The target was methylated-DNA--[protein]-cysteine S-methyltransferase from Actinomycetes.

Target sequence: MTTPDKDPLLDGLATLGVDAPDTLLDRFAARWTSLATPIGELRAAFTDHGIAFVRQATDDFGEQFRQRFARPLLPALSVPDGLEAALVTGDARGISVDLRELGEFQESVLLAARTIPPGQVRPYAWIAAEIGRPKAVRAVGTALAKNPVPLVIPCHRVVRTDGGVGQYIFGAEAKQRLLRFEHADI

Starting binder sequence: MSLKRLKTKKAKKRFEKQYELMEKHKKKHPKVYKMYLKMVEALVVEEDDEEDEEKVMKFLDKIGEKDYTKLEYKIVIKALFILYDEVQE

In silico complex, binder last:
């Protein structure tokens, strides 16, 4: 509900004929935004292919991104449509993700985890079976622990068979908090 | 100032308009103006073997490290891509 920024310099530059700077910018850089979530404030970096990196909203977020993706990172001018709501509801299956930096095994693990609805959990062995690698349970756990886009891909919904939560990139307390928020029976 | 990197009369005229706009508003946007002069030096004035796209990437990195307001980001990024378009002419 704020008035759009008006500025004579910006208006003057707009007349000089570069009509699609966002398209050009997307070829060179990623963007980031802050998001309120059930486990606190997070930051998400995204490309024209989707959400690529989600971490805690700390001063070193940009450094973590640049170390991993080797691309310039700029603040987003607007939040991607539906992203904040999807992270609160737990249903982010319609949110585009950019997984191009992942190996085939990790990508298959994450795509299987993506199918788990909010309020439900699956054991690590279920993921292994789902991707056609039933003996790779330990490797599945490692791949989930390295999820670049937690919450958007709900690795927190993958738990141990004995009901223990297992590891989580934001810690076991955060994982339990997300599962409780989603009304999941562990 | 040497405009050797600008190859067409159209590009030179657009650059001159852009430069005049940036000069006119330098007191209101001093941090943006300071960055703009660096971008002009690297993209328009300096003749070297660095690709224009590499220079754009380096400036986007520098811009991303700054603590600019939302308006300052809009202005400086717009100015960068106007310069890029001019040197691509």
């Amino acid at each position: 509900m704020t008035t759009p920024d008006k500025d004579p310099l910006l208006d003057g530059l707009a007349t000089l004929g570069v009509d699609a700077p966002d398209t050009l910018l997307d070829r060179f850089a990623a963007r980031w935004t802050s998001l309120a979530t059930p486990i606190g404030e997070l930051r998400a970096a995204f490309t024209d292919h989707g959400i690529a990196f989600v971490r805690q909203a700390t001063d070193d977020f940009g450094e973590q991104f640049r170390q991993r993706f080797a691309r310039p990172l700029l603040p987003a001018l607007s939040v991607p449509d539906g992203l904040e709501a999807a992270l609160v509801t737990g249903d982010a299956r319609g949110i585009s993700v950019d997984l191009r930096e992942l190996g085939e095994f990790q990508e298959s693990v994450l795509l299987a985890a993506r199918t788990i609805p909010p309020g439900q959990v699956r054991p690590y062995a279920w993921i292994a079976a789902e991707i056609g690698r039933p003996k790779a349970v330990r490797a599945v756990g490692t791949a989930l622990a390295k999820n670049p886009v937690p919450l958007v891909i709900p690795c927190h919904r993958v738990v141990r068979t004995d009901g223990g939560v297992g590891q989580y990139i934001f810690g076991a307390e955060a994982k339990q908090r997300l599962l409780r928020f989603e009304h999941a029976d562990i | 100032m040497s405009l050797k990197r600008l190859k067409t009369k159209k590009a030179k005229k657009r650059f001159e308009k852009q430069y005049e706009l940036m000069e006119k508003h330098k007191k209101k946007h001093p941090k943006v103006y300071k960055m703009y002069l660096k971008m002009v030096e690297a993209l328009v004035v300096e003749e070297d073997d660095e690709e224009d796209e590499e220079k754009v990437m380096k400036f986007l990195d520098k811009i991303g490290e700054k603590d600019y307001t939302k308006l300052e980001y809009k202005i400086v990024i717009k100015a960068l891509f106007i310069l890029y378009d001019e040197v691509q002419e």

All structures and effects on binding were computed predictions, not measurements.

## Step 1: positions 53, 60 and 81

Phenylalanine in place of the binder's Glu53, isoleucine in place of Leu60 and leucine in place of Phe81 were expected to reduce affinity greatly relative to the starting design. Binder positions 56, 60, 81 and 84 all lost contact with target Phe28, though position 53 kept it. Loosening the hydrophobic cluster around that ring probably contributed.

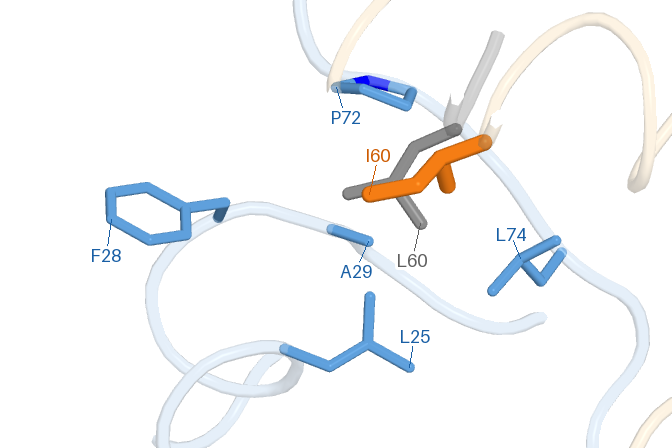
Isoleucine in place of Leu60 near target Leu25, Phe28 and Pro72, with the old side chain gray, the new one orange and target residues blue. In every panel, a dashed line is a polar contact in that particular model; the description keeps to bonds found in a majority of the models.

## Step 2: positions 25, 70 and 78

With tyrosine in place of His25, threonine in place of Lys70 and leucine in place of Lys78, expected affinity fell. Tyr25 kept the histidine's partners, but Thr70 left target Leu77 and only grazed Leu74. Leu78 still lay against target Leu13 and Ala14, yet its hydrocarbon side chain could not keep the hydrogen bond to the target's Val18 backbone.

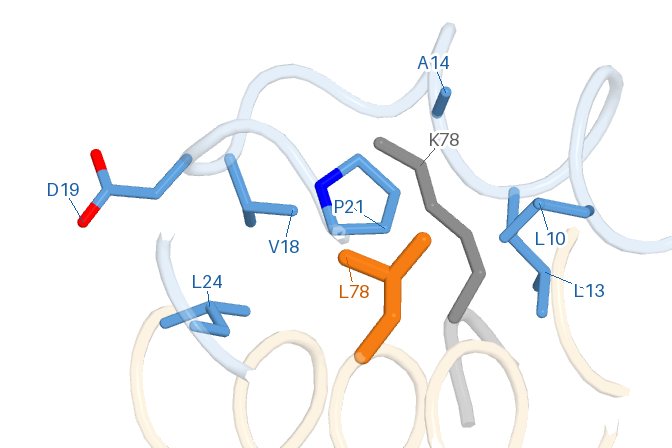
Leucine in place of Lys78, near target Leu13, Ala14 and Val18.

## Step 3: positions 57, 81 and 84

Valine in place of Met57, methionine in place of Phe81 and leucine in place of Tyr84 were expected to reduce affinity. Val57 and Leu84 kept their partners, while Met81 traded target Phe28 for Pro21. Removing two aromatic rings from this patch may have outweighed a new salt bridge between binder Glu53 and target Arg27.

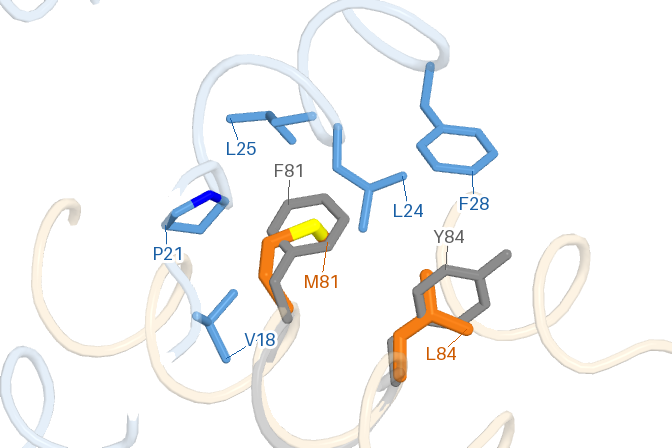
Methionine in place of Phe81 and leucine in place of Tyr84, near target Leu24, Leu25 and Phe28.

## Step 4: positions 60, 65 and 74

Glutamate in place of Leu60, phenylalanine in place of Glu65 and arginine in place of Lys74 sharply reduced expected affinity. The binder shifted, and position 60 exchanged target Leu25 and Pro72 for salt bridges with target Arg71 and Arg100, close to the like-charged Asp48. A charge probably suited the original hydrophobic site poorly. Position 65 also lost its salt bridge to target Arg66.

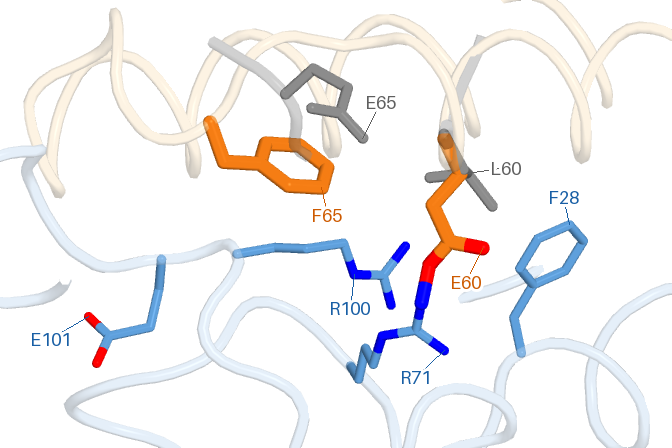
Glutamate in place of Leu60 and phenylalanine in place of Glu65, near target Phe28, Arg71 and Arg100, with the old binder overlaid on the new pose.

## Step 5: positions 18 and 81

Leucine in place of Gln18 and tyrosine in place of Phe81 were expected to reduce affinity. Leu18 stayed against target Leu16, whereas Tyr81 exchanged target Leu25 and Phe28 for Val18 and Ala20. Its added hydroxyl may have fitted badly among nonpolar side chains.

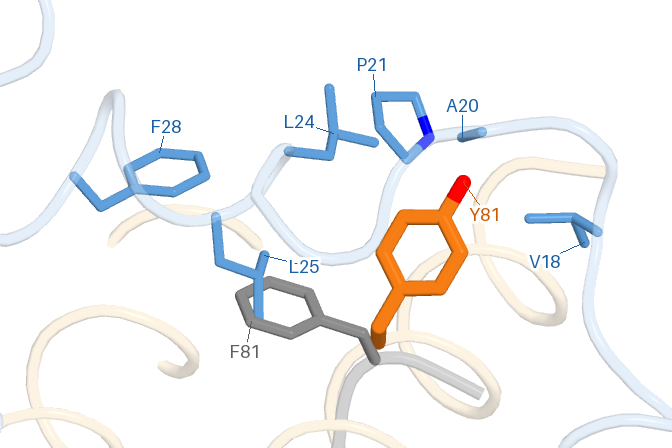
Tyrosine in place of Phe81, near target Val18, Ala20, Leu24 and Phe28.

## Step 6: positions 65 and 73

Arginine in place of both Glu65 and Tyr73 was expected to enhance affinity. Arg65 formed a salt bridge with target Glu63, and target Arg66, formerly paired with Glu65, paired with binder Asp61. These pairings may have offset the repulsion between binder Arg65 and target Arg66. Arg73 kept the contact with target Pro75. Both substitutions were carried forward in the best design so far.

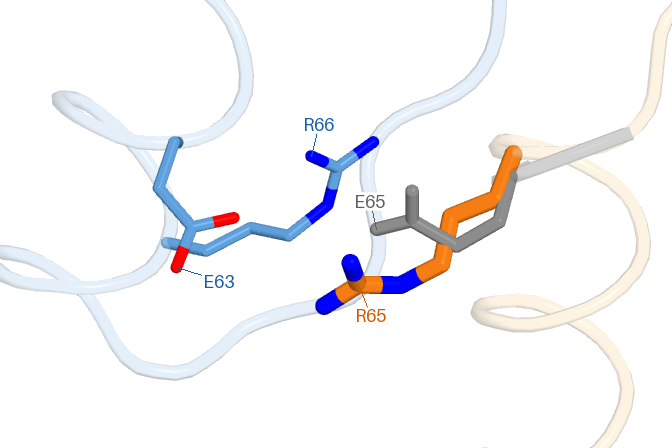
Arginine in place of Glu65, near target Glu63 and Arg66.

## Step 7: positions 25 and 42

Asparagine in place of His25 and glycine in place of Ala42 brought a large drop in expected affinity. The smaller Asn25 held target Leu9 but lost Pro8, and binder Arg65 lost its bridge to target Glu63. Position 42 made no lasting target contact, though glycine there may have destabilized the second helix.

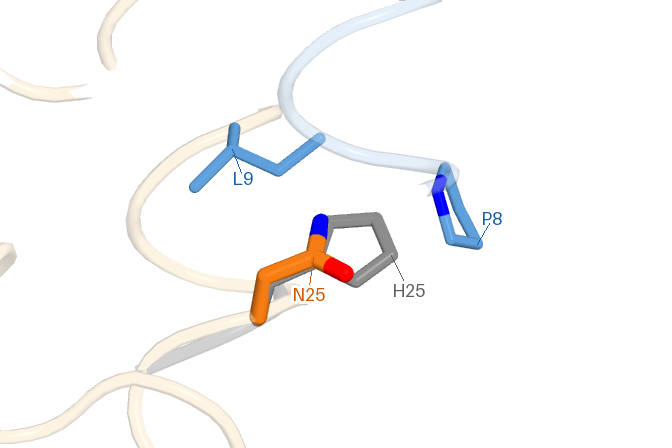
Asparagine in place of His25, near target Pro8 and Leu9, with the old binder overlaid on the new pose.

## Step 8: positions 70, 78 and 82

Together, asparagine in place of Lys70, arginine in place of Lys78 and asparagine in place of Ile82 were expected to enhance affinity. Asn70 touched target Leu77, which Lys70 had no longer held steadily. Arg78 kept the backbone hydrogen bond to target Val18 and added Ala14 and Pro21. Asn82 replaced hydrophobic packing with hydrogen bonds to the backbone of target Leu13 and Val18. No substitution could be credited alone, and all three joined the best design so far.

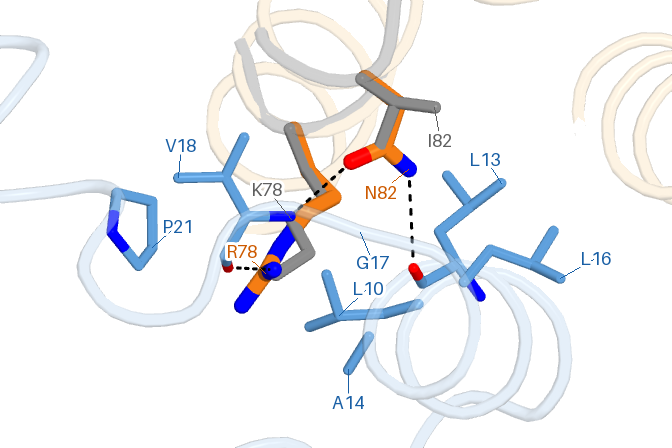
Arginine in place of Lys78 and asparagine in place of Ile82, near target Leu13, Ala14, Val18 and Pro21.

## Step 9: positions 81 and 82

With methionine in place of Phe81 and valine in place of Asn82, affinity was expected to fall. Met81 retained target Leu24 and Leu25 but not Phe28. Val82 rested against target Leu16 and Val18, giving up the asparagine's hydrogen bonds.

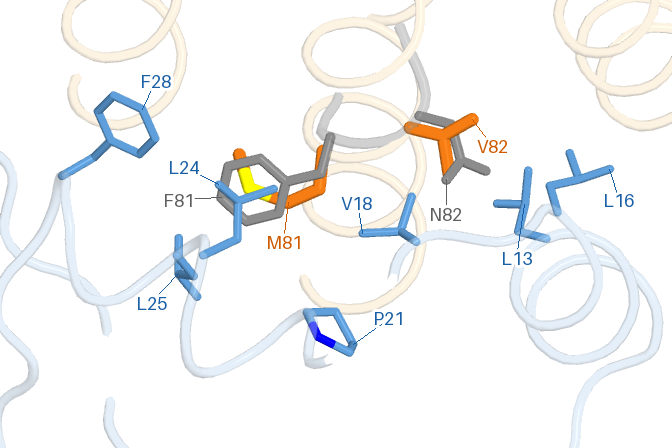
Methionine in place of Phe81 and valine in place of Asn82, near target Leu16, Val18, Leu24 and Phe28.

## Step 10: positions 60, 71 and 78

Histidine in place of Leu60, isoleucine in place of Leu71 and lysine in place of Arg78 were expected to reduce affinity greatly. The binder could not be placed reliably, so its new contacts were unknown. Since lysine had served at position 78 earlier, a likelier cause was polar histidine where Leu60 had met target Leu25, Phe28 and Pro72.

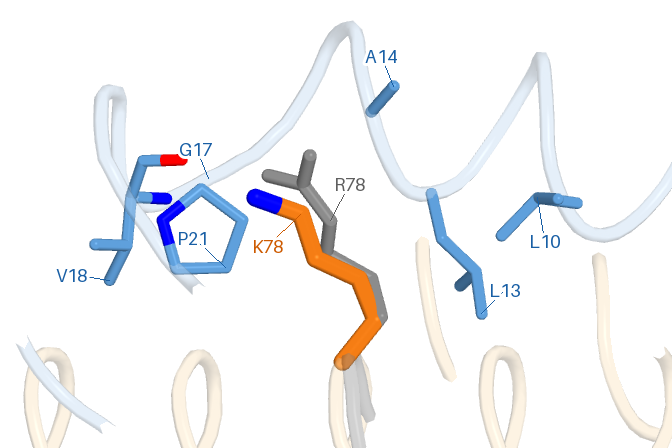
Lysine in place of Arg78, near target Leu13, Ala14 and Val18, with the variant overlaid on the earlier pose.

## Step 11: positions 25 and 86

Tyrosine in place of both His25 and Glu86 left expected affinity about the same. Tyr25 covered target Pro8 and Leu9 as histidine had. Tyr86 newly touched target Leu16 and hydrogen-bonded to its backbone, but binder Arg14 lost its own bond there, perhaps cancelling the gain. Neither substitution was kept.

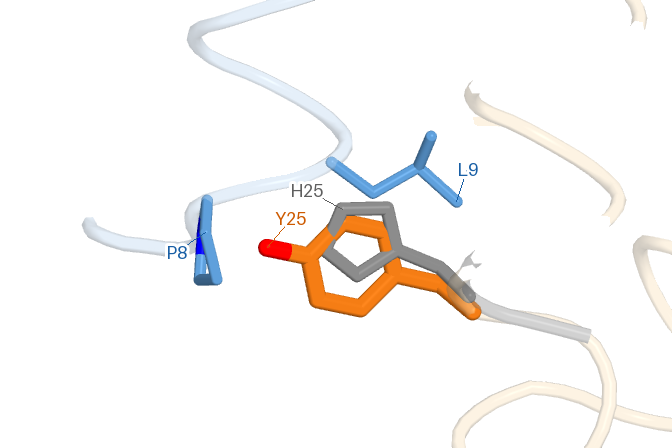
Tyrosine in place of His25, near target Pro8 and Leu9.

## Step 12: positions 25, 78 and 81

Tyrosine in place of His25, leucine in place of Arg78 and valine in place of Phe81 were expected to reduce affinity. Leu78 lost the hydrogen bond to target Val18, and the short Val81 reached neither target Leu25 nor Phe28. These were likelier causes than Tyr25, which kept its contacts and had seemed tolerated in step 11.

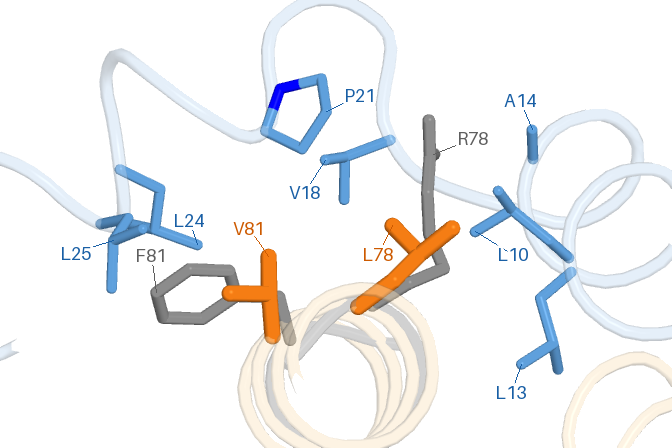
Leucine in place of Arg78 and valine in place of Phe81, near target Val18, Pro21 and Leu24.

## Step 13: positions 73 and 84

Tyrosine in place of Arg73 and methionine in place of Tyr84 made little difference to expected affinity and were not retained. Tyr73 kept target Pro75 but lost Leu74, while Met84 kept target Phe28 and added Leu24. Position 84 apparently did not require a ring.

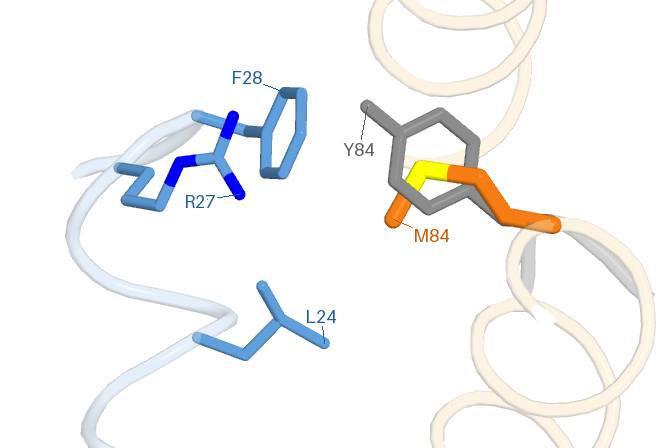
Methionine in place of Tyr84, near target Leu24, Arg27 and Phe28.

## Step 14: positions 71 and 82

With lysine in place of Leu71 and valine in place of Asn82, affinity was expected to stay roughly level, and neither was adopted. Lys71 remained against target Asp7, and Val82 again swapped hydrogen bonds for contact with target Leu16 and Val18. This suggested that Met81 had been the main liability in step 9.

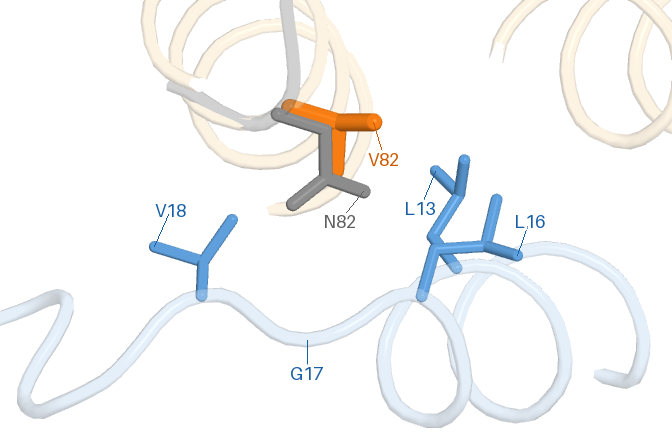
Valine in place of Asn82, near target Leu13, Leu16 and Val18.

## Step 15: positions 21 and 57

Isoleucine in place of Leu21 and glutamine in place of Met57 were expected to reduce affinity severely. Leu21 had sat against target Gly12, and Met57 against target Phe28, Arg71 and Pro72. Altered branching or added polarity may have disturbed these fits, but no dependable pose emerged to explain the result.

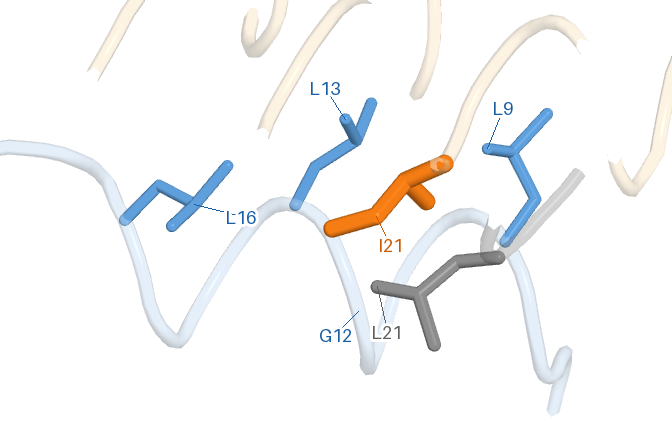
Isoleucine in place of Leu21, near target Leu9, Gly12 and Leu13.

## Step 16: positions 57, 78 and 81

Leucine in place of Met57, tryptophan in place of Arg78 and methionine in place of Phe81 lowered expected affinity steeply. Trp78 spread onto target Leu10 and Gly17 but lacked the hydrogen bond to Val18. Leu57 lost target Arg71 and Pro72, and Met81 again missed target Phe28. The broader packing apparently did not compensate.

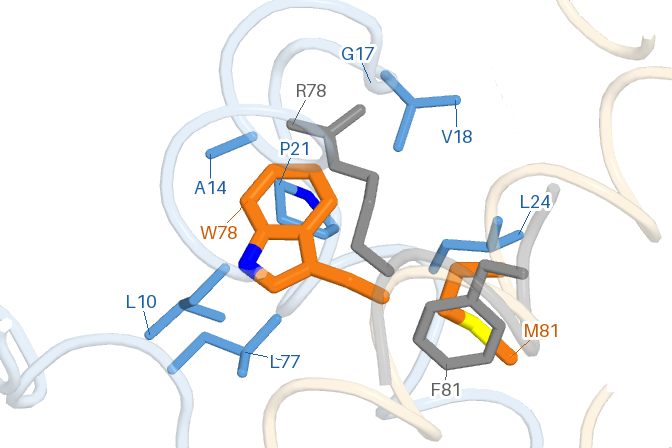
Tryptophan in place of Arg78 and methionine in place of Phe81, near target Leu10, Gly17, Val18 and Leu24.

## Step 17: positions 53, 71 and 81

Leucine in place of Glu53, glutamate in place of Leu71 and alanine in place of Phe81 were expected to reduce affinity greatly. Ala81 reached only target Leu25. Although Leu53 still touched target Phe28, binder Val56 and Leu60 no longer did. Glu71 also set a negative charge beside target Asp7, probably adding repulsion.

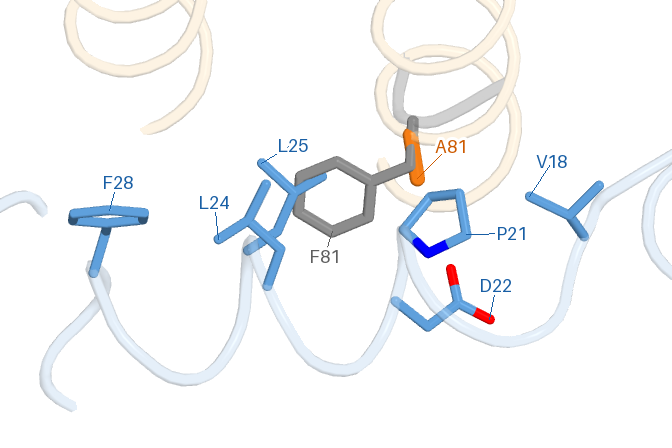
Alanine in place of Phe81, near target Leu24, Leu25 and Phe28.

## Step 18: positions 14, 60 and 78

With aspartate in place of Arg14, tyrosine in place of Leu60 and glutamate in place of Arg78, expected affinity fell sharply. The pose was too uncertain to assign contacts. Carboxylates could not have donated the arginines' hydrogen bonds to the backbone of target Leu16 and Val18, and tyrosine may have crowded the Leu60 site.

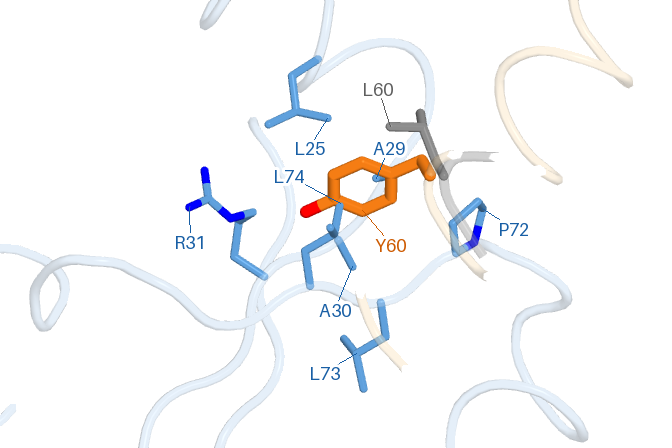
Tyrosine in place of Leu60, near target Leu25, Pro72 and Leu74, with the variant overlaid on the earlier pose.

## What the predictions favored

The best design overall came from step 8 and differed from the start by Arg65, Asn70, Arg73, Arg78 and Asn82.

Final binder sequence: MSLKRLKTKKAKKRFEKQYELMEKHKKKHPKVYKMYLKMVEALVVEEDDEEDEEKVMKFLDKIGRKDYTNLERKIVIRALFNLYDEVQE

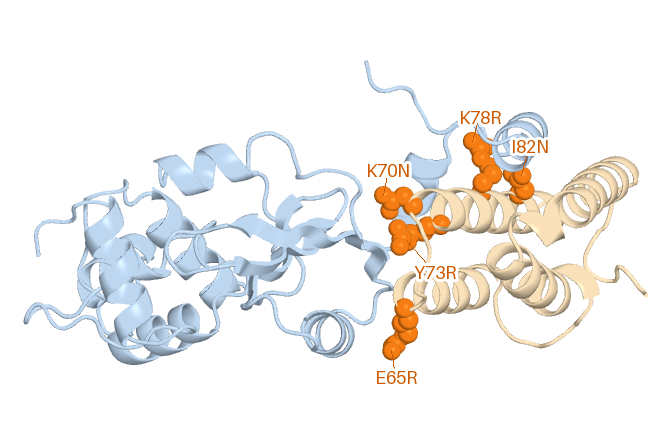
The final complex, with the target pale blue, the binder pale orange and side chains that differ from the start as orange spheres.

The predictions favored a hydrophobic cluster of binder Met57, Leu60 and Phe81 over target Leu24, Leu25, Phe28 and Pro72. They also favored arginine or lysine at binder position 78, donating a hydrogen bond to the target's Val18 backbone, and a ring at position 25 over target Pro8 and Leu9. Binder Arg65 accompanied a predicted gain, with Asp61 bridging to target Arg66, although its own bridge to target Glu63 was absent from the final model. Binder position 73 appeared to accept arginine or tyrosine, position 82 asparagine or valine, and position 84 tyrosine or methionine.

Because substitutions always came in groups, these preferences were inferences. The predictions argued most consistently against replacing binder Phe81, whose every substitute lost target Phe28, against changing the shape or polarity of Leu60, and against hydrophobic or acidic side chains at position 78.